# Substitutions in a minibinder against an Alteromonadales DUF3106 domain-containing protein

The binder covered a mostly helical surface of a DUF3106 domain-containing protein from Alteromonadales, where aromatic and methionine side chains lay among polar and basic ones. The starting design, a 75-residue minibinder, met this surface mainly through its first and third helices. No binding measurements entered this work, and every structure and outcome was computed.

Target sequence: MKIKTLLTSSLLAISLTASLTVSANQVAGANKTNPLAIPLQAHTAKDMWESFFNQCWSYDFVEKEELESSLTAWQKRNANRWQVYWLLLEQAADQNEAFNASYTKFKKQSLARAQQQAKSQHAKFDEAGKKQLCDKLVVMLNDPRSDLPEDTTKKTQKKNQEGVAVIGK

Starting binder sequence: NDDDGGGSSSHEKMKRIIMKVNLDVLYPLASEKLEEIGSEEAKKIYEKMEELKKKGKLQELFEYIADVLPMLLNQ

Modelled complex:
Amino acid sequence: MKIKTLLTSSLLAISLTASLTVSANQVAGANKTNPLAIPLQAHTAKDMWESFFNQCWSYDFVEKEELESSLTAWQKRNANRWQVYWLLLEQAADQNEAFNASYTKFKKQSLARAQQQAKSQHAKFDEAGKKQLCDKLVVMLNDPRSDLPEDTTKKTQKKNQEGVAVIGK
Amino acid sequence: NDDDGGGSSSHEKMKRIIMKVNLDVLYPLASEKLEEIGSEEAKKIYEKMEELKKKGKLQELFEYIADVLPMLLNQ
């Protein structure tokens, strides 16, 4: 039984709509920051850090209190930024059914690949090497360089600087 | 070979892996949609993606895909 003939009727509508939309948005979008680029990057970064954490959490030879504290610190530093990015992605998905479908695939594949990365990196090493990777993960999670990518809009940067200056008094 | 920041090197490696994971997910999604569309505009978009990938401009490639992906996925 061959079911491959169902693809033909959906291509015509997609081609015409996509051509018009791409041309108009590409001109406007090329000169402006895409509001979803940083949130999508942040989603995968979060998946990666948490997958490496979960890999280390699975071991008996890892100091669990130090590991858990490092993730908690990372999550606390990044909670507000993640909430903003998460809301932007969820709102885009709510407003556009086709984006929601692709975003659902992105979430699943991003997490699966992050888990695969953590497993494959650890698989290269014996117990001592795995512990060394986990000790390094603790250091990185406690370092602000592991923070989610920042939206560099002037309003956000200016607000953060004003808040620090007021509090420092 | 000229990288003398020990802790910096580990963070830069993780950032590169994160970017590669992002692109490994997003690039096939965009390519599949561009092939379905099949227009001359879609071909130009794909050629730009390939150009950025070949030049190793992974951050620019990510941003370009993120710019066009909502339009490509919008029915």
């Amino acid at each position: 039984m061959k079911i491959k003939t169902l693809l033909t009727s959906s291509l015509l509508a997609i081609s015409l709509t996509a051509s018009l939309t791409v041309s108009a948005n590409q001109v406007a979008g090329a000169n402006k920051t895409n509001p979803l680029a940083i949130p999508l990057q942040a989603h995968t970064a979060k998946d990666m850090w948490e997958s490496f954490f979960n890999q280390c959490w699975s071991y008996d030879f890892v100091e669990k209190e130090e590991l858990e504290s490092s993730l908690t610190a990372w999550q606390k530093r990044n909670a507000n930024r993640w909430q903003v990015y998460w809301l932007l992605l969820e709102q885009a998905a709510d407003q556009n059914e086709a984006f929601n479908a692709s975003y659902t695939k992105f979430k699943k594949q991003s997490l699966a690949r992050a888990q695969q990365q953590a497993k494959s990196q650890h698989a290269k090493f014996d117990e001592a090497g795995k512990k060394q990777l986990c000790d390094k993960l603790v250091v990185m999670l406690n370092d602000p360089r592991s923070d989610l990518p920042e939206d560099t809009t002037k309003k956000t940067q200016k607000k953060n600087q004003e808040g620090v200056a007021v509090i420092g008094k | 070979n000229d990288d003398d920041g020990g802790g910096s090197s580990s963070h830069e490696k993780m950032k590169r892996i994160i970017m590669k994971v992002n692109l490994d997910v997003l690039y096939p999604l965009a390519s599949e949609k561009l092939e379905e569309i099949g227009s001359e505009e879609a071909k130009k978009i794909y050629e730009k993606m390939e150009e950025l990938k070949k030049k190793g401009k992974l951050q620019e490639l990510f941003e370009y895909i993120a710019d066009v992906l909502p339009m490509l996925l919008n029915q």

Each trial made one substitution in the baseline, the best design up to that point, and was compared with it.

Trial 1. Glu41Phe replaced a residue in the binder's second helix that had no steady target contact. Predicted binding was reduced, and the substitution was dropped. The phenylalanine only grazed target Thr21, while the binder shifted and lost contacts with target Leu40, Thr44 and Arg113, which may explain the cost.

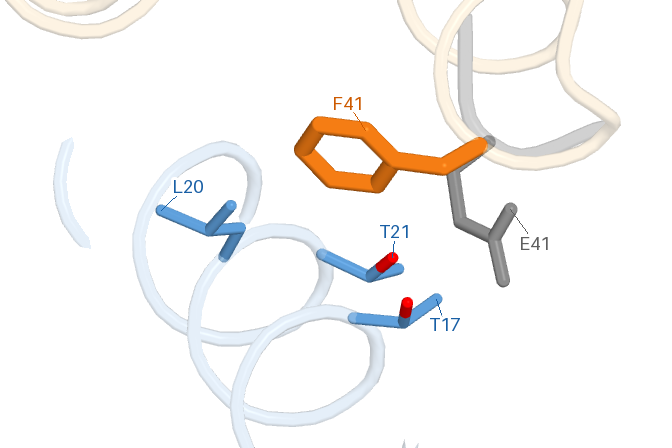
Glu41Phe near target Thr17, Leu20 and Thr21, with the old binder overlaid on the new pose, the old side chain gray, the new one orange and target residues blue. These views use one predicted model apiece and draw its polar contacts as dashes; a bond that most other predictions lack is treated as absent in the text.

Trial 2. Asp67Gln lengthened and neutralized a third-helix side chain that hydrogen-bonded to target Asn34 and lay against it. Predicted binding was essentially unchanged, so the baseline stood. Glutamine rested on Asn31 in the same target loop, apparently an even exchange.

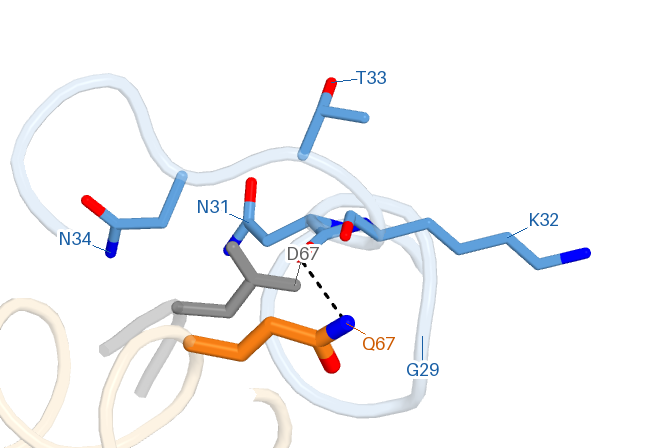
Asp67Gln beside target Asn31, Lys32, Thr33 and Asn34.

Trial 3. Ser10Asp altered a first-helix residue that sat against target Lys136 and Met140. The substitution was predicted to improve binding and entered the baseline. Aspartate kept both contacts and added a salt bridge to Lys136, so pairing with that positive charge was the likely benefit.

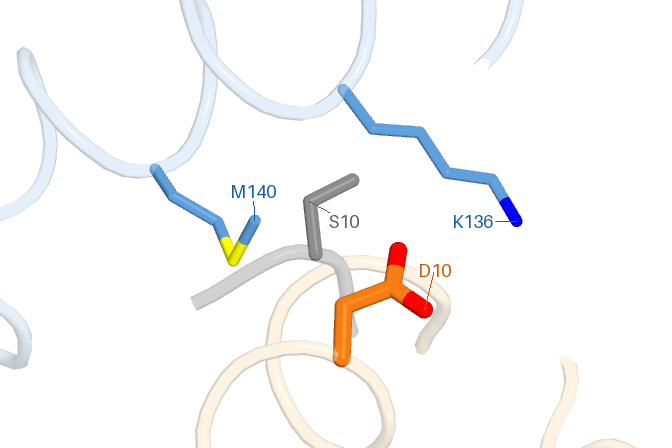
Ser10Asp with target Lys136 and Met140.

Trial 4. Asp10Ile put a branched hydrocarbon in place of the aspartate that paired with target Lys136 and touched Met140. By the model, this design was much less likely to bind, and aspartate stayed. Isoleucine contacted only Met140. Nonpolar packing seemed a poor replacement for the charge pair.

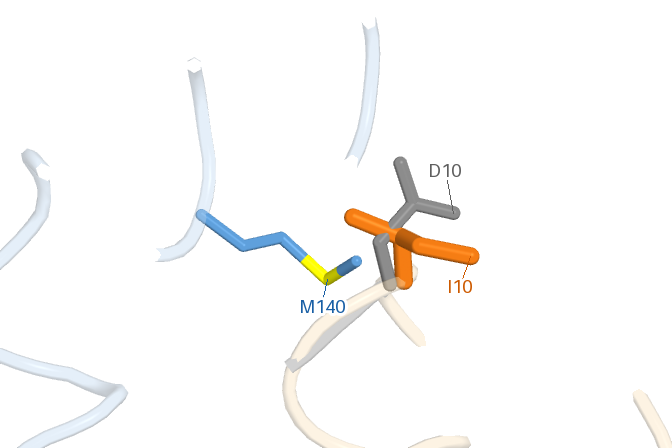
Asp10Ile near target Met140, with the old binder overlaid on the new pose.

Trial 5. Glu50Asp shortened a second-helix side chain that lacked a lasting target contact. The change was computed to be neutral and was not kept. Aspartate also stayed off the target, and the loss of a contact between binder Leu73 and target Ser102 had no evident cost.

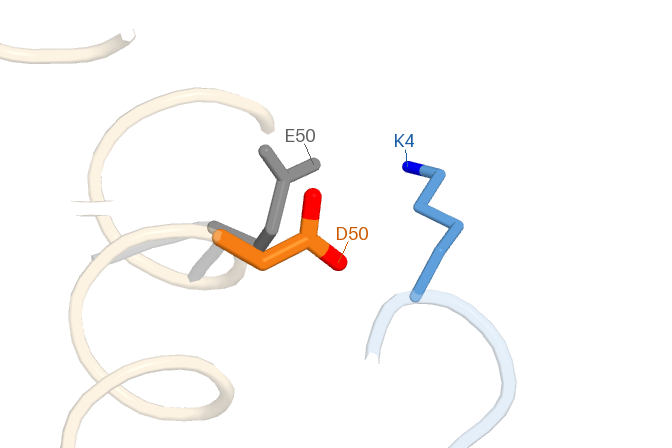
Glu50Asp and target Lys4, with the old binder overlaid on the new pose.

Trial 6. Val25Phe enlarged a first-helix residue nestled against target Phe106 and Gln109. Predicted binding was sharply reduced, and valine was retained. The ring touched Phe106 but not Gln109. Binder Leu26 and Leu29 both lost Phe106, and Leu29 moved from target Lys105 to Ser102. The bulky ring probably pushed its neighbors off this patch.

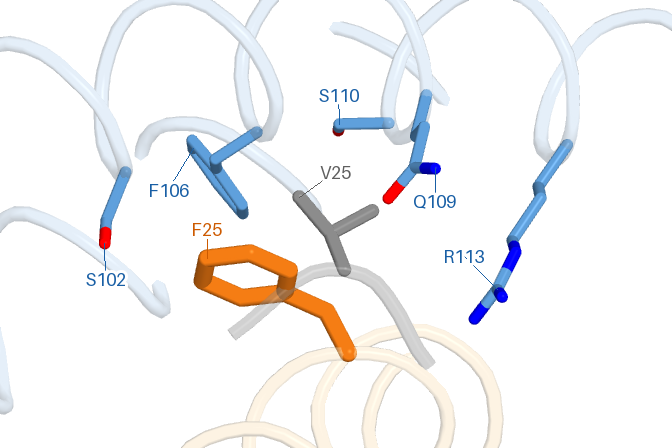
Val25Phe among target Ser102, Phe106, Gln109 and Arg113.

Trial 7. Asn22Asp placed a charge on a first-helix residue that lay against target Thr44 and hydrogen-bonded to it. This was computed to be unfavorable and was discarded. The binder adopted a different pose, with Asp22 hydrogen-bonded to target Gln83. Aspartate lacks the hydrogen-bond donor of the asparagine amide, which the original site may have required.

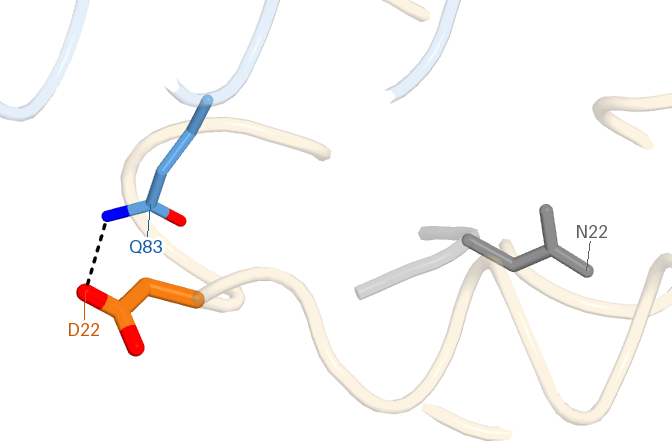
Asn22Asp with target Gln83, the old binder overlaid on the new pose.

Trial 8. Met14Leu exchanged a first-helix methionine that contacted target Trp49 and Phe52. The substitution was predicted to impair binding severely, so methionine remained. Leucine reached only Trp49. Although also hydrophobic, it is shorter and branched, and probably could not span both rings as the flexible methionine had.

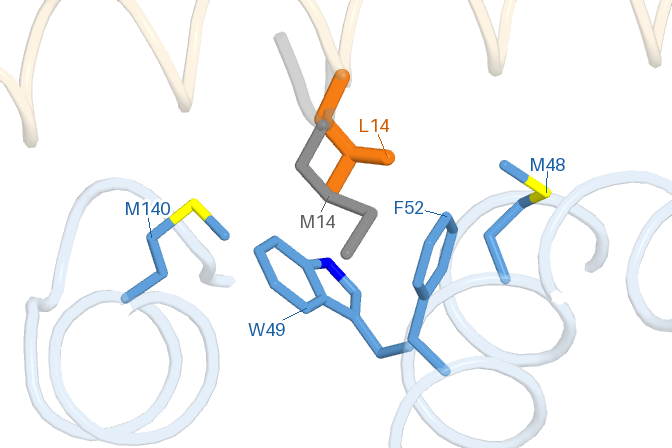
Met14Leu with target Met48, Trp49, Phe52 and Met140.

Trial 9. Leu29Met changed a first-helix residue resting on target Lys105 and Phe106. The design was about as likely to bind as the baseline, by the model, and was set aside. Methionine kept Phe106 and traded Lys105 for Ser102, suggesting that either nonpolar side chain could cover this spot.

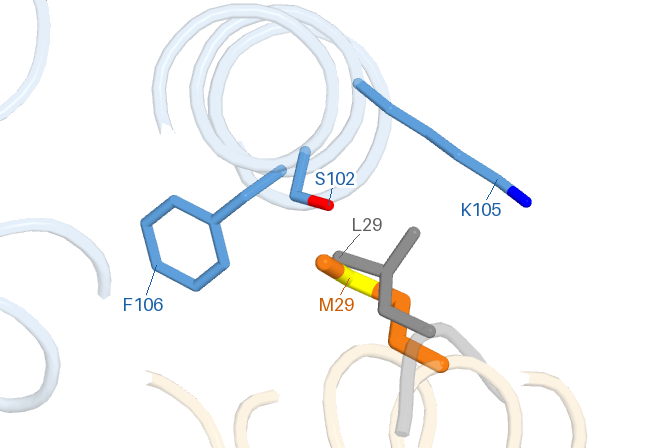
Leu29Met with target Ser102, Lys105 and Phe106.

Trial 10. Ile17Met introduced a longer, unbranched side chain where the first helix met target Met48 and Gln117. Predicted binding was improved, and this design became the baseline. Methionine kept Gln117 and extended to Phe52 and Gln121, while binder Met14 picked up target Met48. The added reach probably filled out the packing around the Phe52 ring.

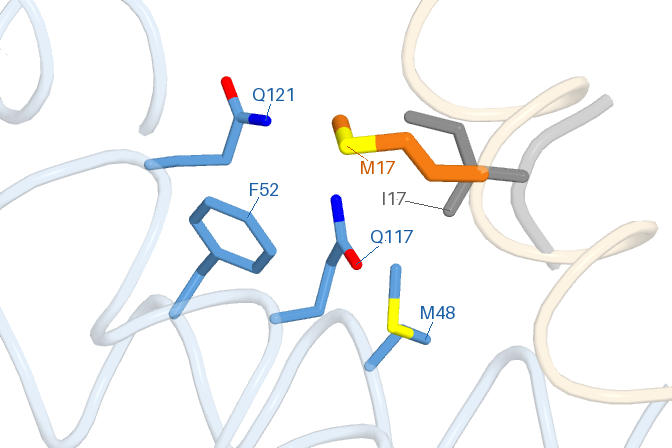
Ile17Met with target Met48, Phe52, Gln117 and Gln121.

Trial 11. Ile37Val trimmed a first-helix residue with no persistent target contact. Predicted binding was effectively unchanged, and isoleucine stayed. Valine was likewise outside the interface, and a contact gained between binder Val21 and target Gln117 brought no clear benefit.

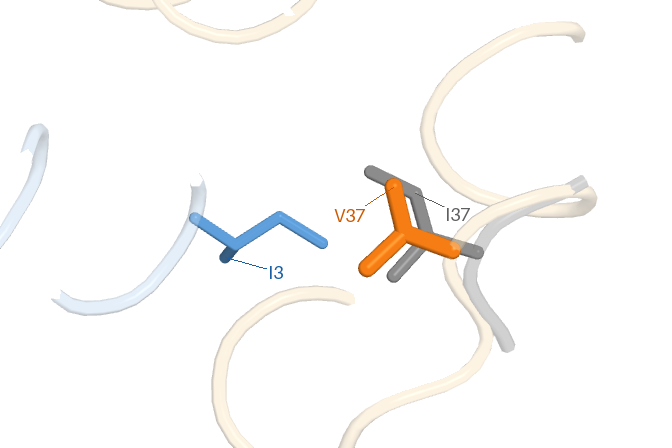
Ile37Val and target Ile3, with the old binder overlaid on the new pose.

Trial 12. Ile18Ala cut back a first-helix side chain that packed against target Thr44, Ala45 and Met48. The substitution was computed to be neutral and was not adopted. Alanine only brushed those residues, while binder His11 gained target Trp49. That contact may have compensated, but the tolerance of so much lost packing was not clearly explained.

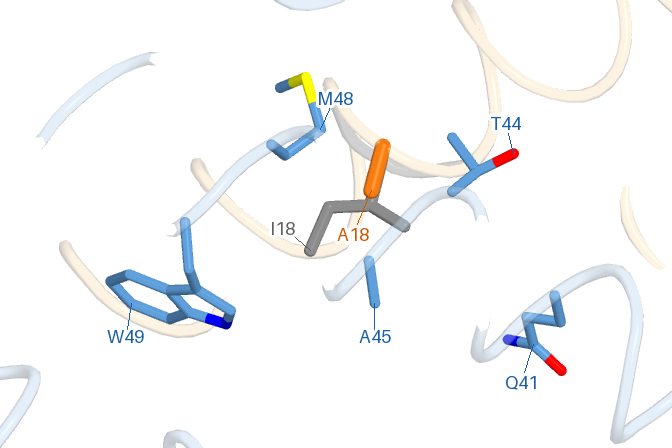
Ile18Ala with target Thr44, Ala45, Met48 and Trp49.

Trial 13. Asp67Gln was tried on the updated baseline, where the aspartate leaned on target Asn34 without a hydrogen bond. Predicted binding was again unchanged, and aspartate was kept. Glutamine hydrogen-bonded to the backbone of target Asn31, so this loop seemed to accommodate either polar residue.

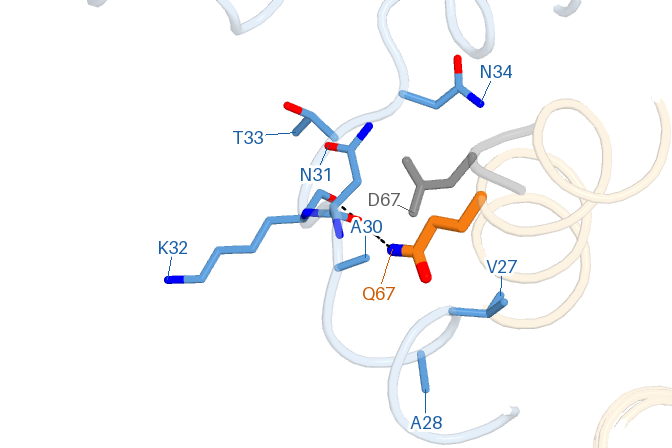
Asp67Gln beside target Ala30, Asn31, Thr33 and Asn34.

Trial 14. Val25Pro replaced the first-helix valine that contacted target Phe106 and Gln109. By the model, the variant was far less likely to bind, and it was rejected. No reliable binding arrangement emerged, so new contacts could not be assigned. Proline lacks the backbone hydrogen that a helix uses for hydrogen bonding and may have distorted this stretch.

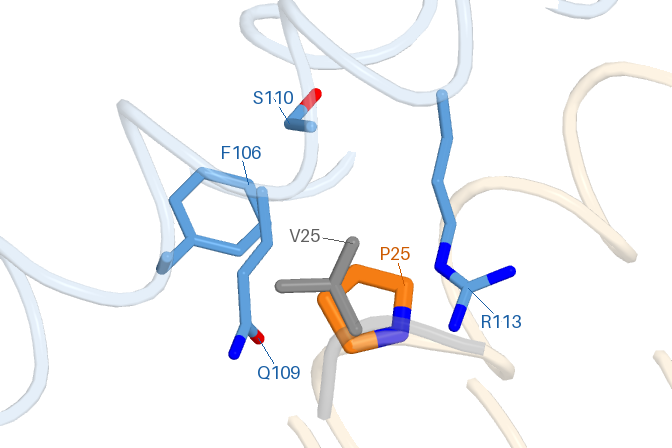
Val25Pro with target Phe106, Gln109, Ser110 and Arg113.

Trial 15. Val68Ile added a carbon to a third-helix residue that did not consistently touch the target. It was predicted to leave binding about the same and was not carried forward. Isoleucine reached target Val27, a peripheral contact that apparently added little.

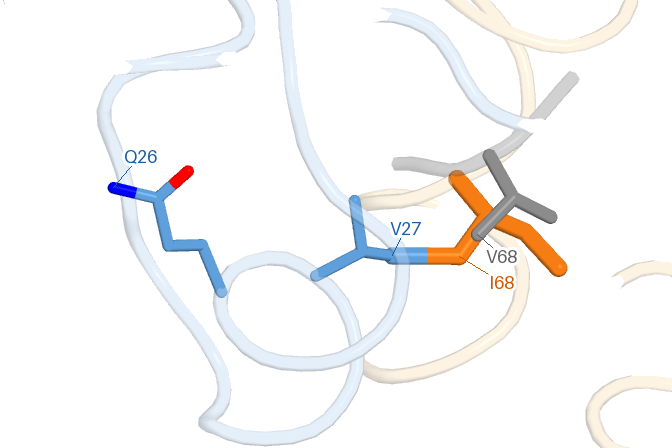
Val68Ile near target Gln26 and Val27.

Trial 16. Leu34Val shortened a first-helix side chain with no stable target contact. The computed effect on binding was negligible, and the baseline was retained. Valine also lay clear of the target, consistent with a position of little direct importance to the interface.

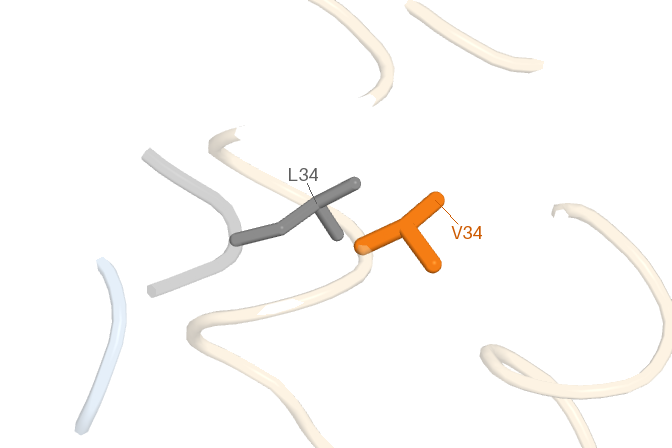
Leu34Val, with no target residue close enough to be drawn.

Trial 17. Tyr64Leu replaced a third-helix aromatic residue that had no steady hold on the target. The substitution was computed to be favorable and joined the baseline. Leucine itself only skimmed target Gln26. Elsewhere, binder Ile18 gained target Trp49, Asn22 gained Gln41, and Glu63 hydrogen-bonded to the Asn34 backbone, while binder Asp24 and Phe62 lost their packing on target Arg113 and Ala37, respectively. The benefit was probably indirect, arising from how the helices settled on the target.

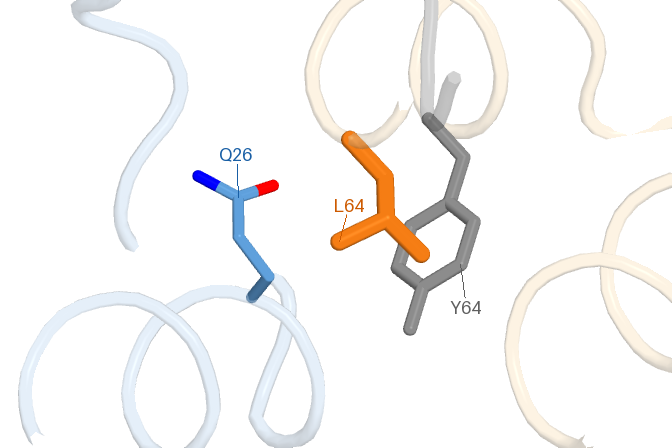
Tyr64Leu near target Gln26.

Trial 18. His11Phe made a first-helix ring nonpolar where it touched target Met140, Arg145 and Ser146. Predicted binding was reduced, so histidine remained. Phenylalanine kept those partners and added Asp143, but the binder shifted and lost the contacts that Ile18, Asn22 and Glu63 had gained in trial 17. Histidine may have suited these largely polar surroundings better.

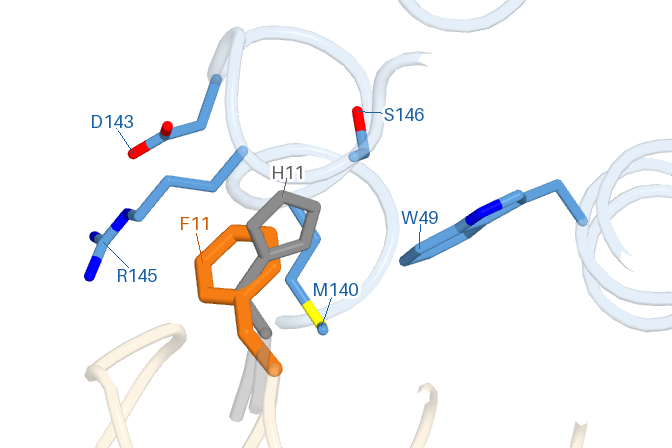
His11Phe with target Met140, Asp143, Arg145 and Ser146.

The best design overall was Ser10Asp/Ile17Met/Tyr64Leu. Its predicted binding was greatly improved over the starting design, and its interface was modelled with confidence.

Final binder sequence: NDDDGGGSSDHEKMKRMIMKVNLDVLYPLASEKLEEIGSEEAKKIYEKMEELKKKGKLQELFELIADVLPMLLNQ

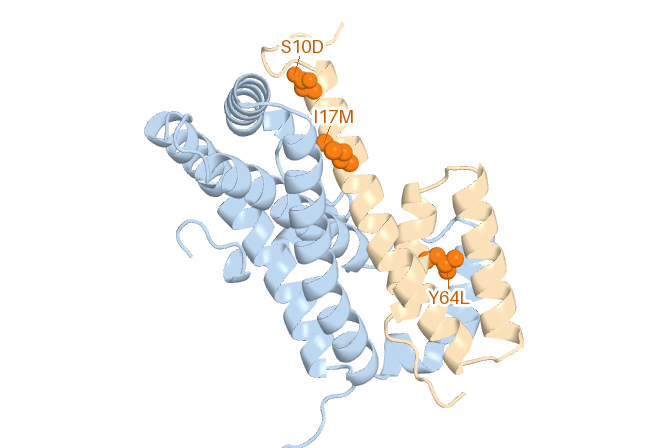
The final complex, with the target pale blue, the binder pale orange and the side chains that differ from the start as orange spheres.

The predictions favored an interface carried chiefly by the binder's first helix. They favored an acidic residue at binder position 10 facing target Lys136, histidine at 11, and long, flexible methionines at 14 and 17 against the patch formed by target Trp49 and Phe52. Position 22 was best served by a neutral amide, which in the final model hydrogen-bonded to target Thr44 and the Leu40 backbone. Position 25 suited a compact, helix-compatible valine beside target Phe106, flanked by nonpolar residues at 26 and 29. Binder Asp24 and Glu32 also formed salt bridges with target Arg113 and Lys105, though neither was varied.

In the third helix, the predictions preferred leucine to tyrosine at position 64 and accepted aspartate or glutamine at 67. Alanine at 18 and conservative changes at 29, 34, 37, 50 and 68 made little difference. The choices to avoid, by the model, were above all isoleucine at 10, leucine at 14 and phenylalanine or proline at 25, followed by aspartate at 22 and phenylalanine at 11 or 41.